Designing a minibinder against a Porphyromonas helix-turn-helix transcriptional regulator

Target sequence: MTTILIQENSVLSNVVRQHVILLPMLNRFGIRLGLGDKSMKAVCEEKGIDIESFLHIANSYIDPSYLKKVRLSPFYPQMMADYLARTNAFYIDAQIPNIEVHMSPLLRDSNDNPSLKLLSRFLGEFKELLLKRIAYDTEVLLPHFRALNERLGQDIKRITLGTPSEETTDKSEELISDIQEVMIKHLSGEFNDNLSYAVLFSLVMIEKDLACNNRLRRRLFFPMLRAMEAELGVEHIK

Starting binder sequence: SRLSRLFERALDLLQEFVDNGDEDDAEALLEVMEEFAEESGDGSGDTEDLREAAREMLENGDFSESEIISLFFRALRLFRRR

Structure prediction before any mutation:
Amino acid sequence: MTTILIQENSVLSNVVRQHVILLPMLNRFGIRLGLGDKSMKAVCEEKGIDIESFLHIANSYIDPSYLKKVRLSPFYPQMMADYLARTNAFYIDAQIPNIEVHMSPLLRDSNDNPSLKLLSRFLGEFKELLLKRIAYDTEVLLPHFRALNERLGQDIKRITLGTPSEETTDKSEELISDIQEVMIKHLSGEFNDNLSYAVLFSLVMIEKDLACNNRLRRRLFFPMLRAMEAELGVEHIK
Amino acid sequence: SRLSRLFERALDLLQEFVDNGDEDDAEALLEVMEEFAEESGDGSGDTEDLREAAREMLENGDFSESEIISLFFRALRLFRRR
Repeated sequence: MTTILIQENSVLSNVVRQHVILLPMLNRFGIRLGLGDKSMKAVCEEKGIDIESFLHIANSYIDPSYLKKVRLSPFYPQMMADYLARTNAFYIDAQIPNIEVHMSPLLRDSNDNPSLKLLSRFLGEFKELLLKRIAYDTEVLLPHFRALNERLGQDIKRITLGTPSEETTDKSEELISDIQEVMIKHLSGEFNDNLSYAVLFSLVMIEKDLACNNRLRRRLFFPMLRAMEAELGVEHIK
Repeated sequence: SRLSRLFERALDLLQEFVDNGDEDDAEALLEVMEEFAEESGDGSGDTEDLREAAREMLENGDFSESEIISLFFRALRLFRRR
């Protein structure tokens, strides 16, 4: 089954109607609702966004196998690093708070429901794991990238991506899927249905975003970082 | 099924342990998870790893909430495969 890919001439409002999961990605590029009838190309030109890189990121959200099938050389390292940073900021500033804004009244209004207390604890575990990875990115990974980028200068724009990073299971991605299973099949006692739906929808949205972020890290960001390290003779960051 | 009853028992004990911090509930939970692993045992490494982890925590008597939650999710994943 072949997914229809987004192209330069795609009308962005139609793309959003078909793939609402793209909204966080669009936000990271400063693209807000109120899209009118503009094409993807027109929006990227207005915002100064490299359309090729933008389409690769957008299509990776739509087709999980997209990055495996597309030749991605050369690529723009600074834009990818900026995207990673903006993604992490959006998790902290929007997606985690959105879960919490619905979970808090769900728990509070349910008269000491043990099932919801456990759910709240599970969400705390997820938040801890995700924040730990974000802290690593902020304190270790991105500063390392910036040092390499500064040393390479113009040469970095022409570095060919290396071997894809080894497939490893992200514990936070695994946990958010398990939490959804618990909510769908094992939630019990009295609780507000609409708030529970809002929590679940928020989990689905962050899960899909995190899955795509993990593919981008594995297929684009880390291979790019390895190529930069090799060019400069620098030891791989852990 | 017995596997389903063991899982539901584990979930109930986890709810109680998270709610009140009672180490007796944690101990009972680990015993149930060991039984769950044995009942679900198909010779796979995942079921043996769960059983060993539960037994090790029981022997050490160190009932970290985060580690117990992690073990519970390993049981959940085995249950989902069924």

The site on this regulator is formed mainly by two helical stretches. One carries Pro114, Ser115, Lys117, Leu118, Arg121, Phe122 and Glu125. The other runs from Glu174 to His186 and mixes acidic side chains with hydrophobic ones. The 82-residue binder meets this surface with its helices 1 and 4. All structures and outcomes here are computed rather than measured, so read every effect on binding as a prediction.

Each variant is made from the running best and compared with it, beginning with the starting binder. Mutations are always in the binder.

Variant 1. In helix 1, Phe7 rests against target His186, and Leu14 against target Leu118 and Phe122. What happens with p.Phe7Thr and p.Leu14Ser together? Result: The variant ranks far worse, and it cannot be placed reliably on the target. Small polar side chains probably leave the hydrophobic surface poorly covered, though the loss cannot be assigned to either mutation alone.

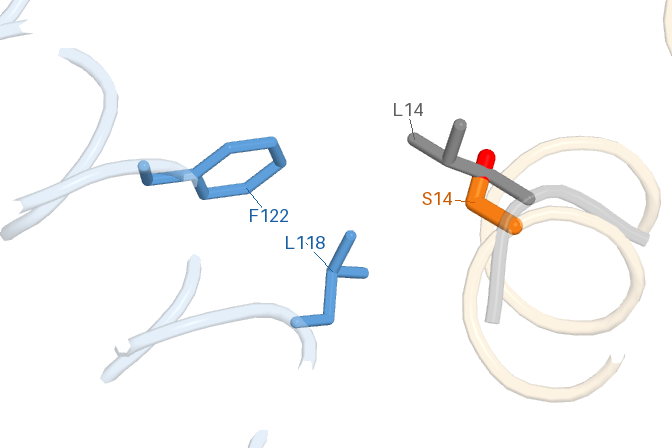
The site of p.Leu14Ser, with the old side chain in gray, the new one in orange, and target Leu118 and Phe122 in blue. The close-ups each come from a single predicted structure, whose polar contacts are dashed; the text follows the consensus of the predictions, so the two can differ.

Variant 2. Leu76, in helix 4, lies against target Asp178. How does p.Leu76Phe fare? Result: The modelled interaction gets stronger, and this variant becomes the running best. Phe76 still touches Asp178 and also reaches target Glu181 and Val182. The larger ring likely covers more of this helix, including the valine and the carbon portions of the acidic side chains.

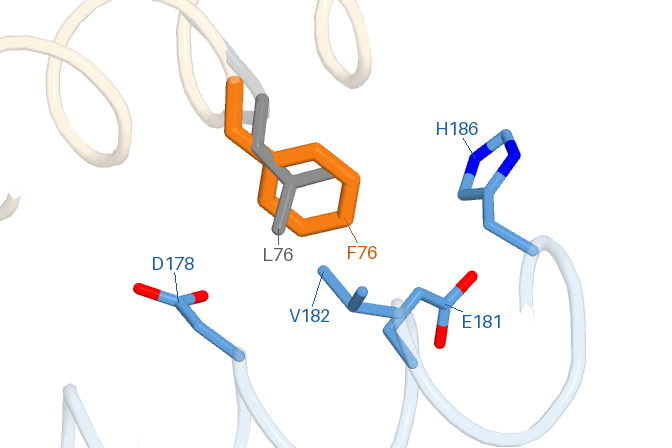
The p.Leu76Phe mutation beside target Asp178, Glu181, Val182 and His186.

Variant 3. Binder Phe7 touches target His186. What comes of adding a hydroxyl to its ring with p.Phe7Tyr? Result: The ranking is about the same, and Phe7 stays. Tyr7 forms a hydrogen bond to His186 in place of the packing contact, while binder Arg80 stops leaning on target Glu181. These gains and losses may roughly cancel.

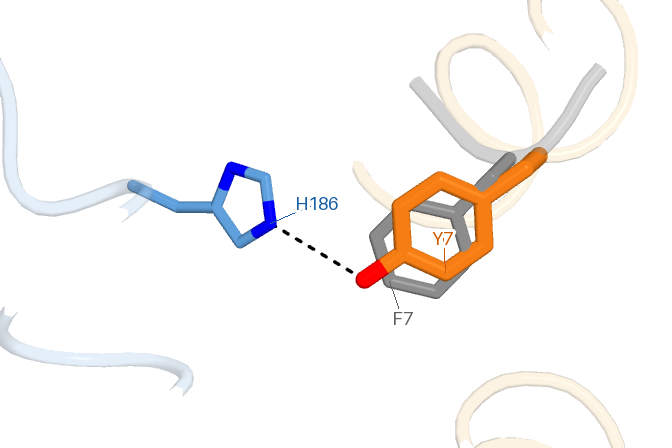
The p.Phe7Tyr mutation beside target His186.

Variant 4. Glu8, in helix 1, has no lasting contact with the target. What does reversing its charge with p.Glu8Arg do? Result: The variant scores about level with the running best and is not kept. Arg8 gains a hydrogen bond to target His186. Such a bond may add little because both partners must give up interactions with water to form it.

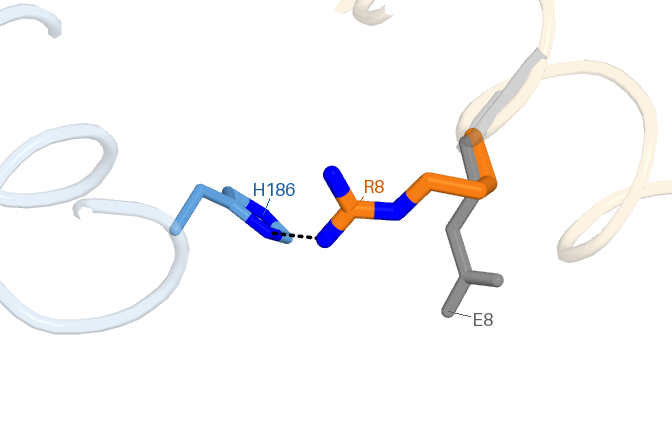
The p.Glu8Arg mutation beside target His186.

Variant 5. Leu11 in helix 1 touches target His186, while Glu65 in helix 4 lies along target Arg121 and forms a salt bridge with it. How do p.Leu11Val and p.Glu65Leu compare? Result: The pair scores below the running best and is dropped. Val11 has no steady partner, and Leu65 touches Arg121 without the charge pairing. Elsewhere, binder Phe73 gains target Val182, but binder Val18 loses target Leu118 and binder Phe76 loses target Asp178. The shorter reach at position 11, the missing salt bridge, or both could be responsible.

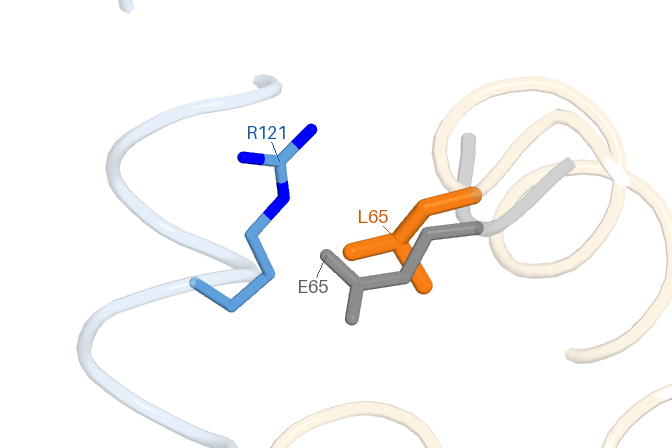
The p.Glu65Leu mutation beside target Arg121.

Variant 6. Phe73, in helix 4, spans both target stretches, touching Phe122, Leu175 and Asp178. What is the effect of p.Phe73Tyr? Result: The modelled interaction gets much weaker, and no dependable bound arrangement emerges. Only a hydroxyl has been added, which suggests that this largely hydrophobic spot lacks either the room or a hydrogen-bonding partner for it. Phe73 stays.

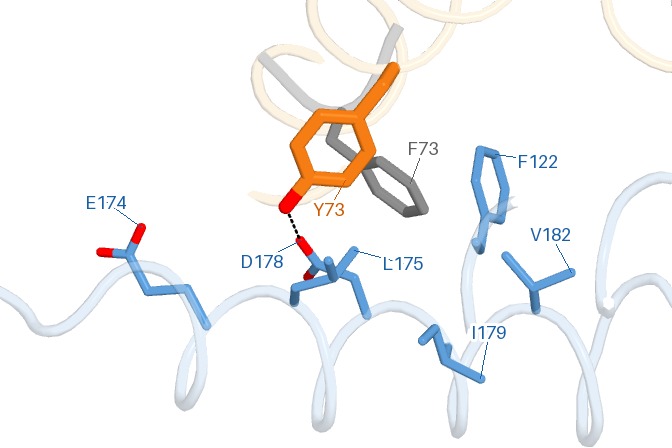
The p.Phe73Tyr mutation among target Phe122, Glu174, Leu175, Asp178, Ile179 and Val182.

Variant 7. In the running best, Gln15 of helix 1 contacts target Pro114 and Leu118, and Ile69 of helix 4 contacts target Arg121, Phe122 and Glu125. Where do p.Gln15Ala and p.Ile69Met leave the design? Result: It falls far below the running best. Ala15 keeps only Leu118, Met69 keeps the partners of Ile69, and binder Glu8 gains a hydrogen bond to target His186. These modest shifts do not explain so large a drop. Lost cover over Pro114 or a poorer fit of the flexible methionine may contribute.

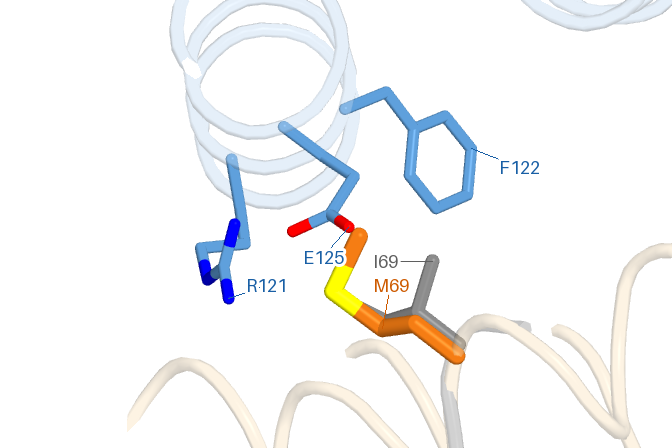
The p.Ile69Met mutation beside target Arg121, Phe122 and Glu125.

Variant 8. Along helix 1, Leu11 meets target His186, and Val18 meets target Leu118 and Arg121. What follows from p.Leu11Phe with p.Val18Tyr? Result: This variant ranks far worse. Phe11 reaches target Leu118 and Val182 as well as His186, and Tyr18 keeps the valine's partners, so the contacts alone do not account for the outcome. One or both rings may crowd the interface.

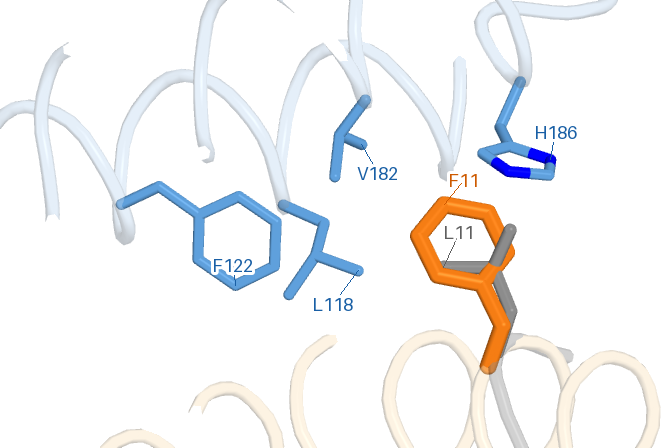
The p.Leu11Phe mutation among target Leu118, Phe122, Val182 and His186.

Variant 9. Binder Gln15 sits against target Pro114 and Leu118, and Ser66 in helix 4 hydrogen-bonds to target Arg121 and Glu125. How does the design respond to p.Gln15Leu and p.Ser66Val? Result: It scores far below the running best, and its position on the target becomes uncertain. Valine cannot make the serine hydroxyl's hydrogen bonds, a plausible cause, but the leucine may also play a part.

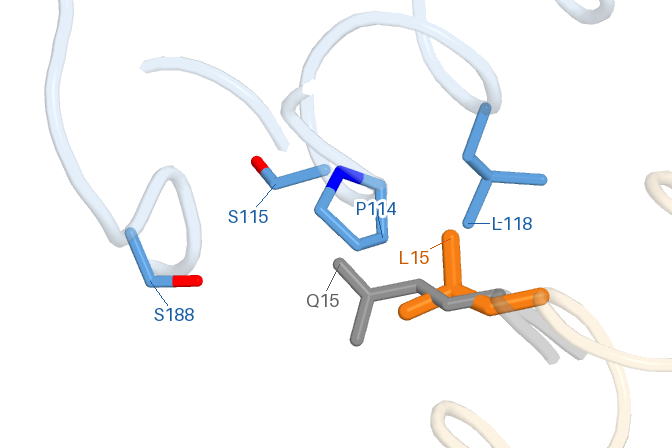
The p.Gln15Leu mutation near target Pro114, Ser115, Leu118 and Ser188.

Variant 10. Binder Leu14 covers target Leu118 and Phe122, and binder Phe76 covers target Asp178, Glu181 and Val182. What do p.Leu14Glu and p.Phe76Gln do together? Result: The modelled interaction gets much weaker, with no trustworthy placement of the binder. A charge against hydrophobic residues is probably costly, as may be the loss of the ring. Both variants with a polar residue at position 14 fare badly, although each carries a second mutation.

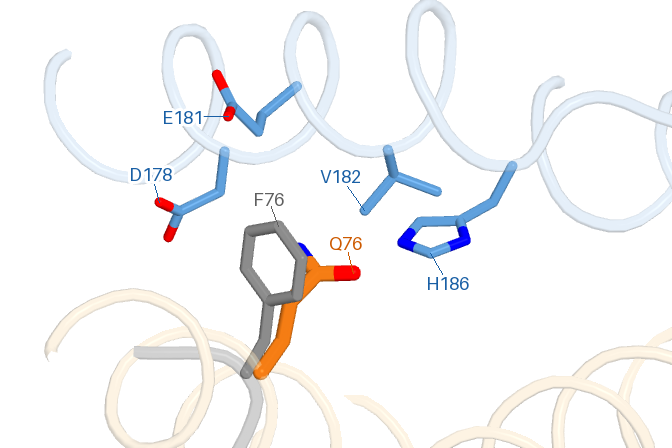
The p.Phe76Gln mutation, with the variant laid onto the earlier design's pose, near target Asp178, Glu181, Val182 and His186.

Variant 11. Binder Gln15 touches target Pro114 and Leu118, while Arg80 in helix 4 forms a salt bridge with target Asp178 and rests on Glu181. What happens with p.Gln15Glu and p.Arg80Lys? Result: The variant ranks better, and both mutations join the running best. Glu15 adds target Ser115 to its partners, and Lys80 forms salt bridges with both Asp178 and Glu181. Binder Ile69 loses touch with target Arg121. The added charge pairing or the wider contact at position 15 could explain the gain, but neither is tested alone.

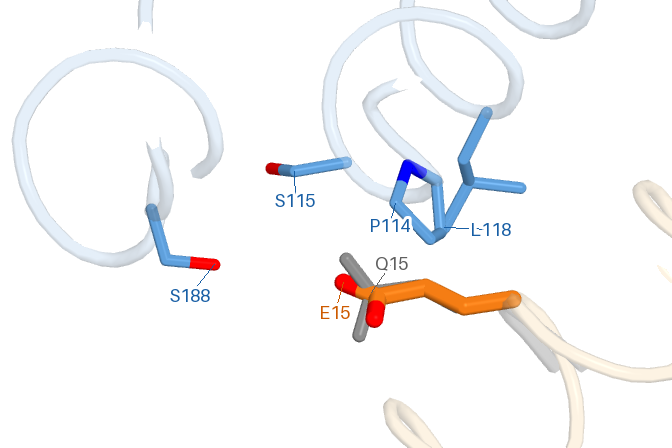
The p.Gln15Glu mutation near target Pro114, Ser115, Leu118 and Ser188.

Variant 12. Arg77, in helix 4, lies against target Glu174 and forms salt bridges with Glu174 and Asp178. How does p.Arg77Trp fare? Result: It ranks far worse, and the model cannot settle where the binder sits. Tryptophan removes a positive charge facing an acidic patch, and its rigid bulk may also fit poorly there.

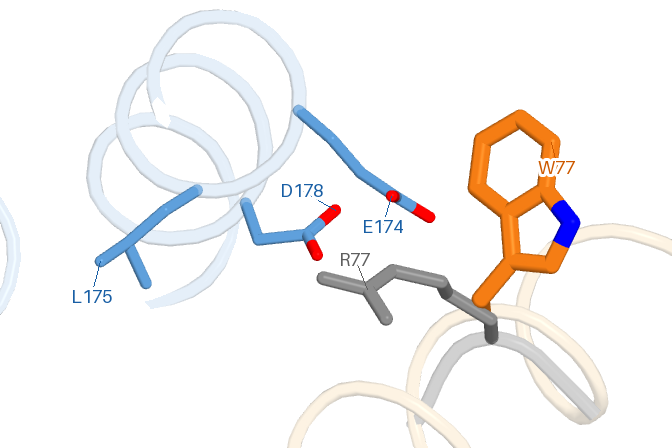
The p.Arg77Trp mutation beside target Glu174, Leu175 and Asp178.

Variant 13. Ser70 is in helix 4 but makes no steady contact with the target. What is the effect of p.Ser70Asn? Result: The modelled interaction is essentially unchanged, and Ser70 stays. Asn70 likewise finds no partner, which probably explains the tie. Binder Phe73 picks up target Ile179 without evident benefit.

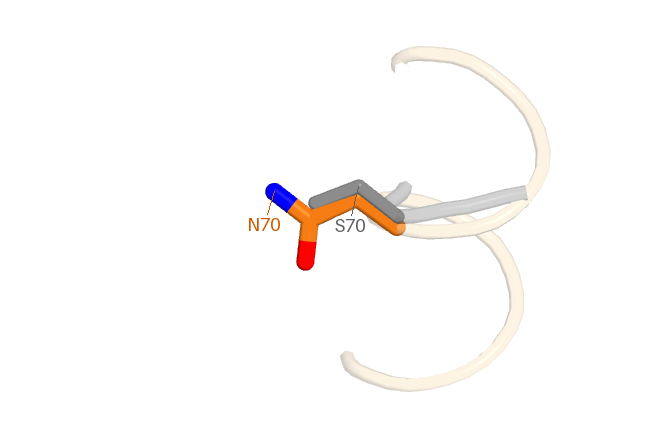
The p.Ser70Asn mutation, with no target residue close enough to draw.

Variant 14. Binder Arg77 pairs with target Glu174 and Asp178. What comes of removing its side chain with p.Arg77Gly? Result: The variant scores below the running best, so Arg77 stays. Gly77 makes no lasting contact, though binder Phe73 again gains target Ile179. The lost salt bridges are a likely cause, and glycine may also loosen the helix. The drop is smaller than with tryptophan, suggesting that the bulky ring carries an extra cost.

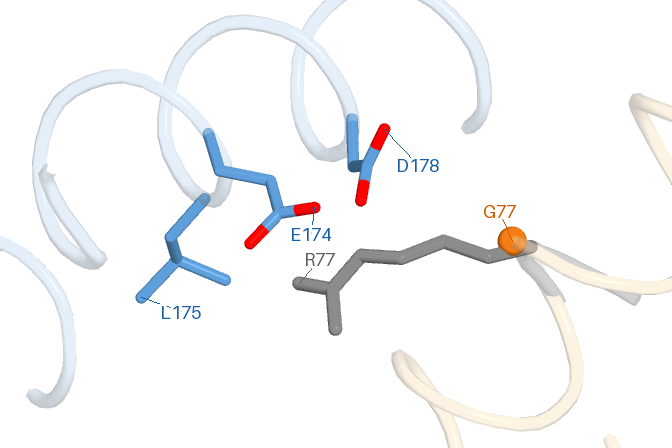
The p.Arg77Gly mutation beside target Glu174, Leu175 and Asp178.

Variant 15. Asp19 in helix 1 forms a salt bridge with target Lys117, and Ala75 in helix 4 has no regular target partner. Where do p.Asp19Val and p.Ala75Leu leave the design? Result: It scores above the running best and takes its place. Val19 gives up the salt bridge and settles against target Pro114, Leu75 stays out of steady contact, and binder Phe73 gains target Ile179. Hydrophobic contact with the proline may be worth more than the charge pair, or Leu75 may support the binder's own fold. The Ile179 contact is an unlikely sole explanation, since it also appears in variants 13 and 14.

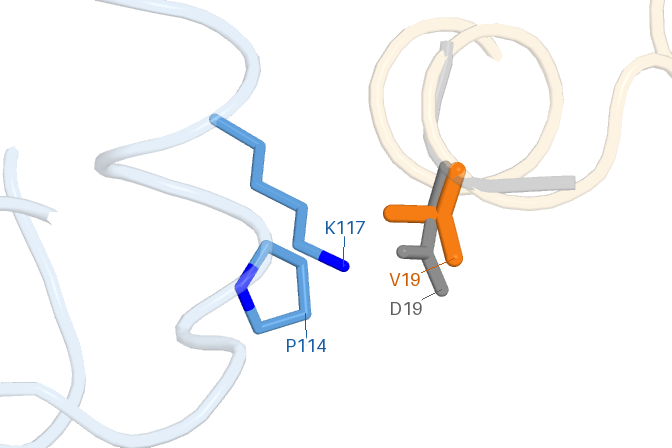
The p.Asp19Val mutation beside target Pro114 and Lys117.

Variant 16. Neither Asn20 in helix 1 nor Glu27 in helix 2 consistently touches the target. What follows from p.Asn20Thr with p.Glu27Arg? Result: The variant ranks about the same and is not kept. Neither new residue engages the target, so the interface probably feels little of the change.

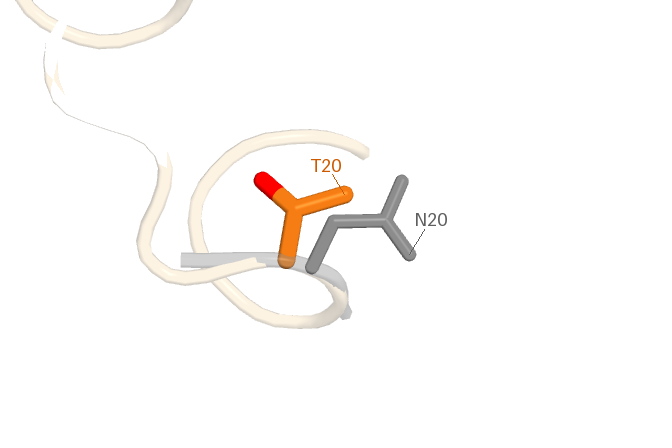
The p.Asn20Thr mutation, with no target residue near enough to show.

The overall best is variant 15, which carries p.Gln15Glu, p.Asp19Val, p.Ala75Leu, p.Leu76Phe and p.Arg80Lys. It ranks far better than the starting binder, and its interface is predicted with confidence.

Final binder sequence: SRLSRLFERALDLLEEFVVNGDEDDAEALLEVMEEFAEESGDGSGDTEDLREAAREMLENGDFSESEIISLFFRLFRLFKRR

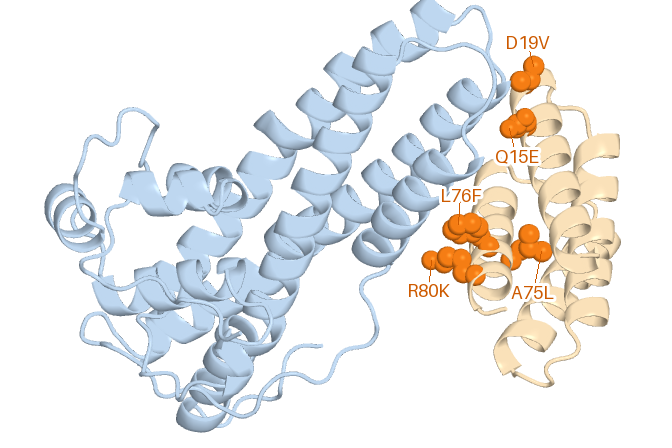
The whole final complex, with the target in pale blue, the binder in pale orange, and side chains that differ from the start as orange spheres.

Against this target, the predictions favor a closely fitted hydrophobic centre. Binder Leu14, Val18, Ile69, Phe72 and Phe73 together cover target Leu118 and Phe122, with Phe73 extending to target Leu175 and Ile179. Binder Phe7 and Leu11 rest on target His186. The clearest evidence comes from single mutations: phenylalanine is preferred to tyrosine at position 73 and to leucine at position 76.

Around that centre, they favor positive side chains at binder positions 77 and 80, facing target Glu174, Asp178 and Glu181. Evidence from paired mutations also supports keeping binder Glu65 opposite target Arg121 and binder Ser66 opposite target Glu125, and placing Glu15 and Val19 near target Pro114.

The predictions argue against tryptophan or glycine at position 77. Less certainly, because the mutations come in pairs, they disfavor polar residues at 14, aromatic rings at 11 and 18 together, and alanine at 15 with methionine at 69. New hydrogen bonds to target His186 bring no clear predicted gain, and extra contacts alone do not ensure a stronger modelled interaction.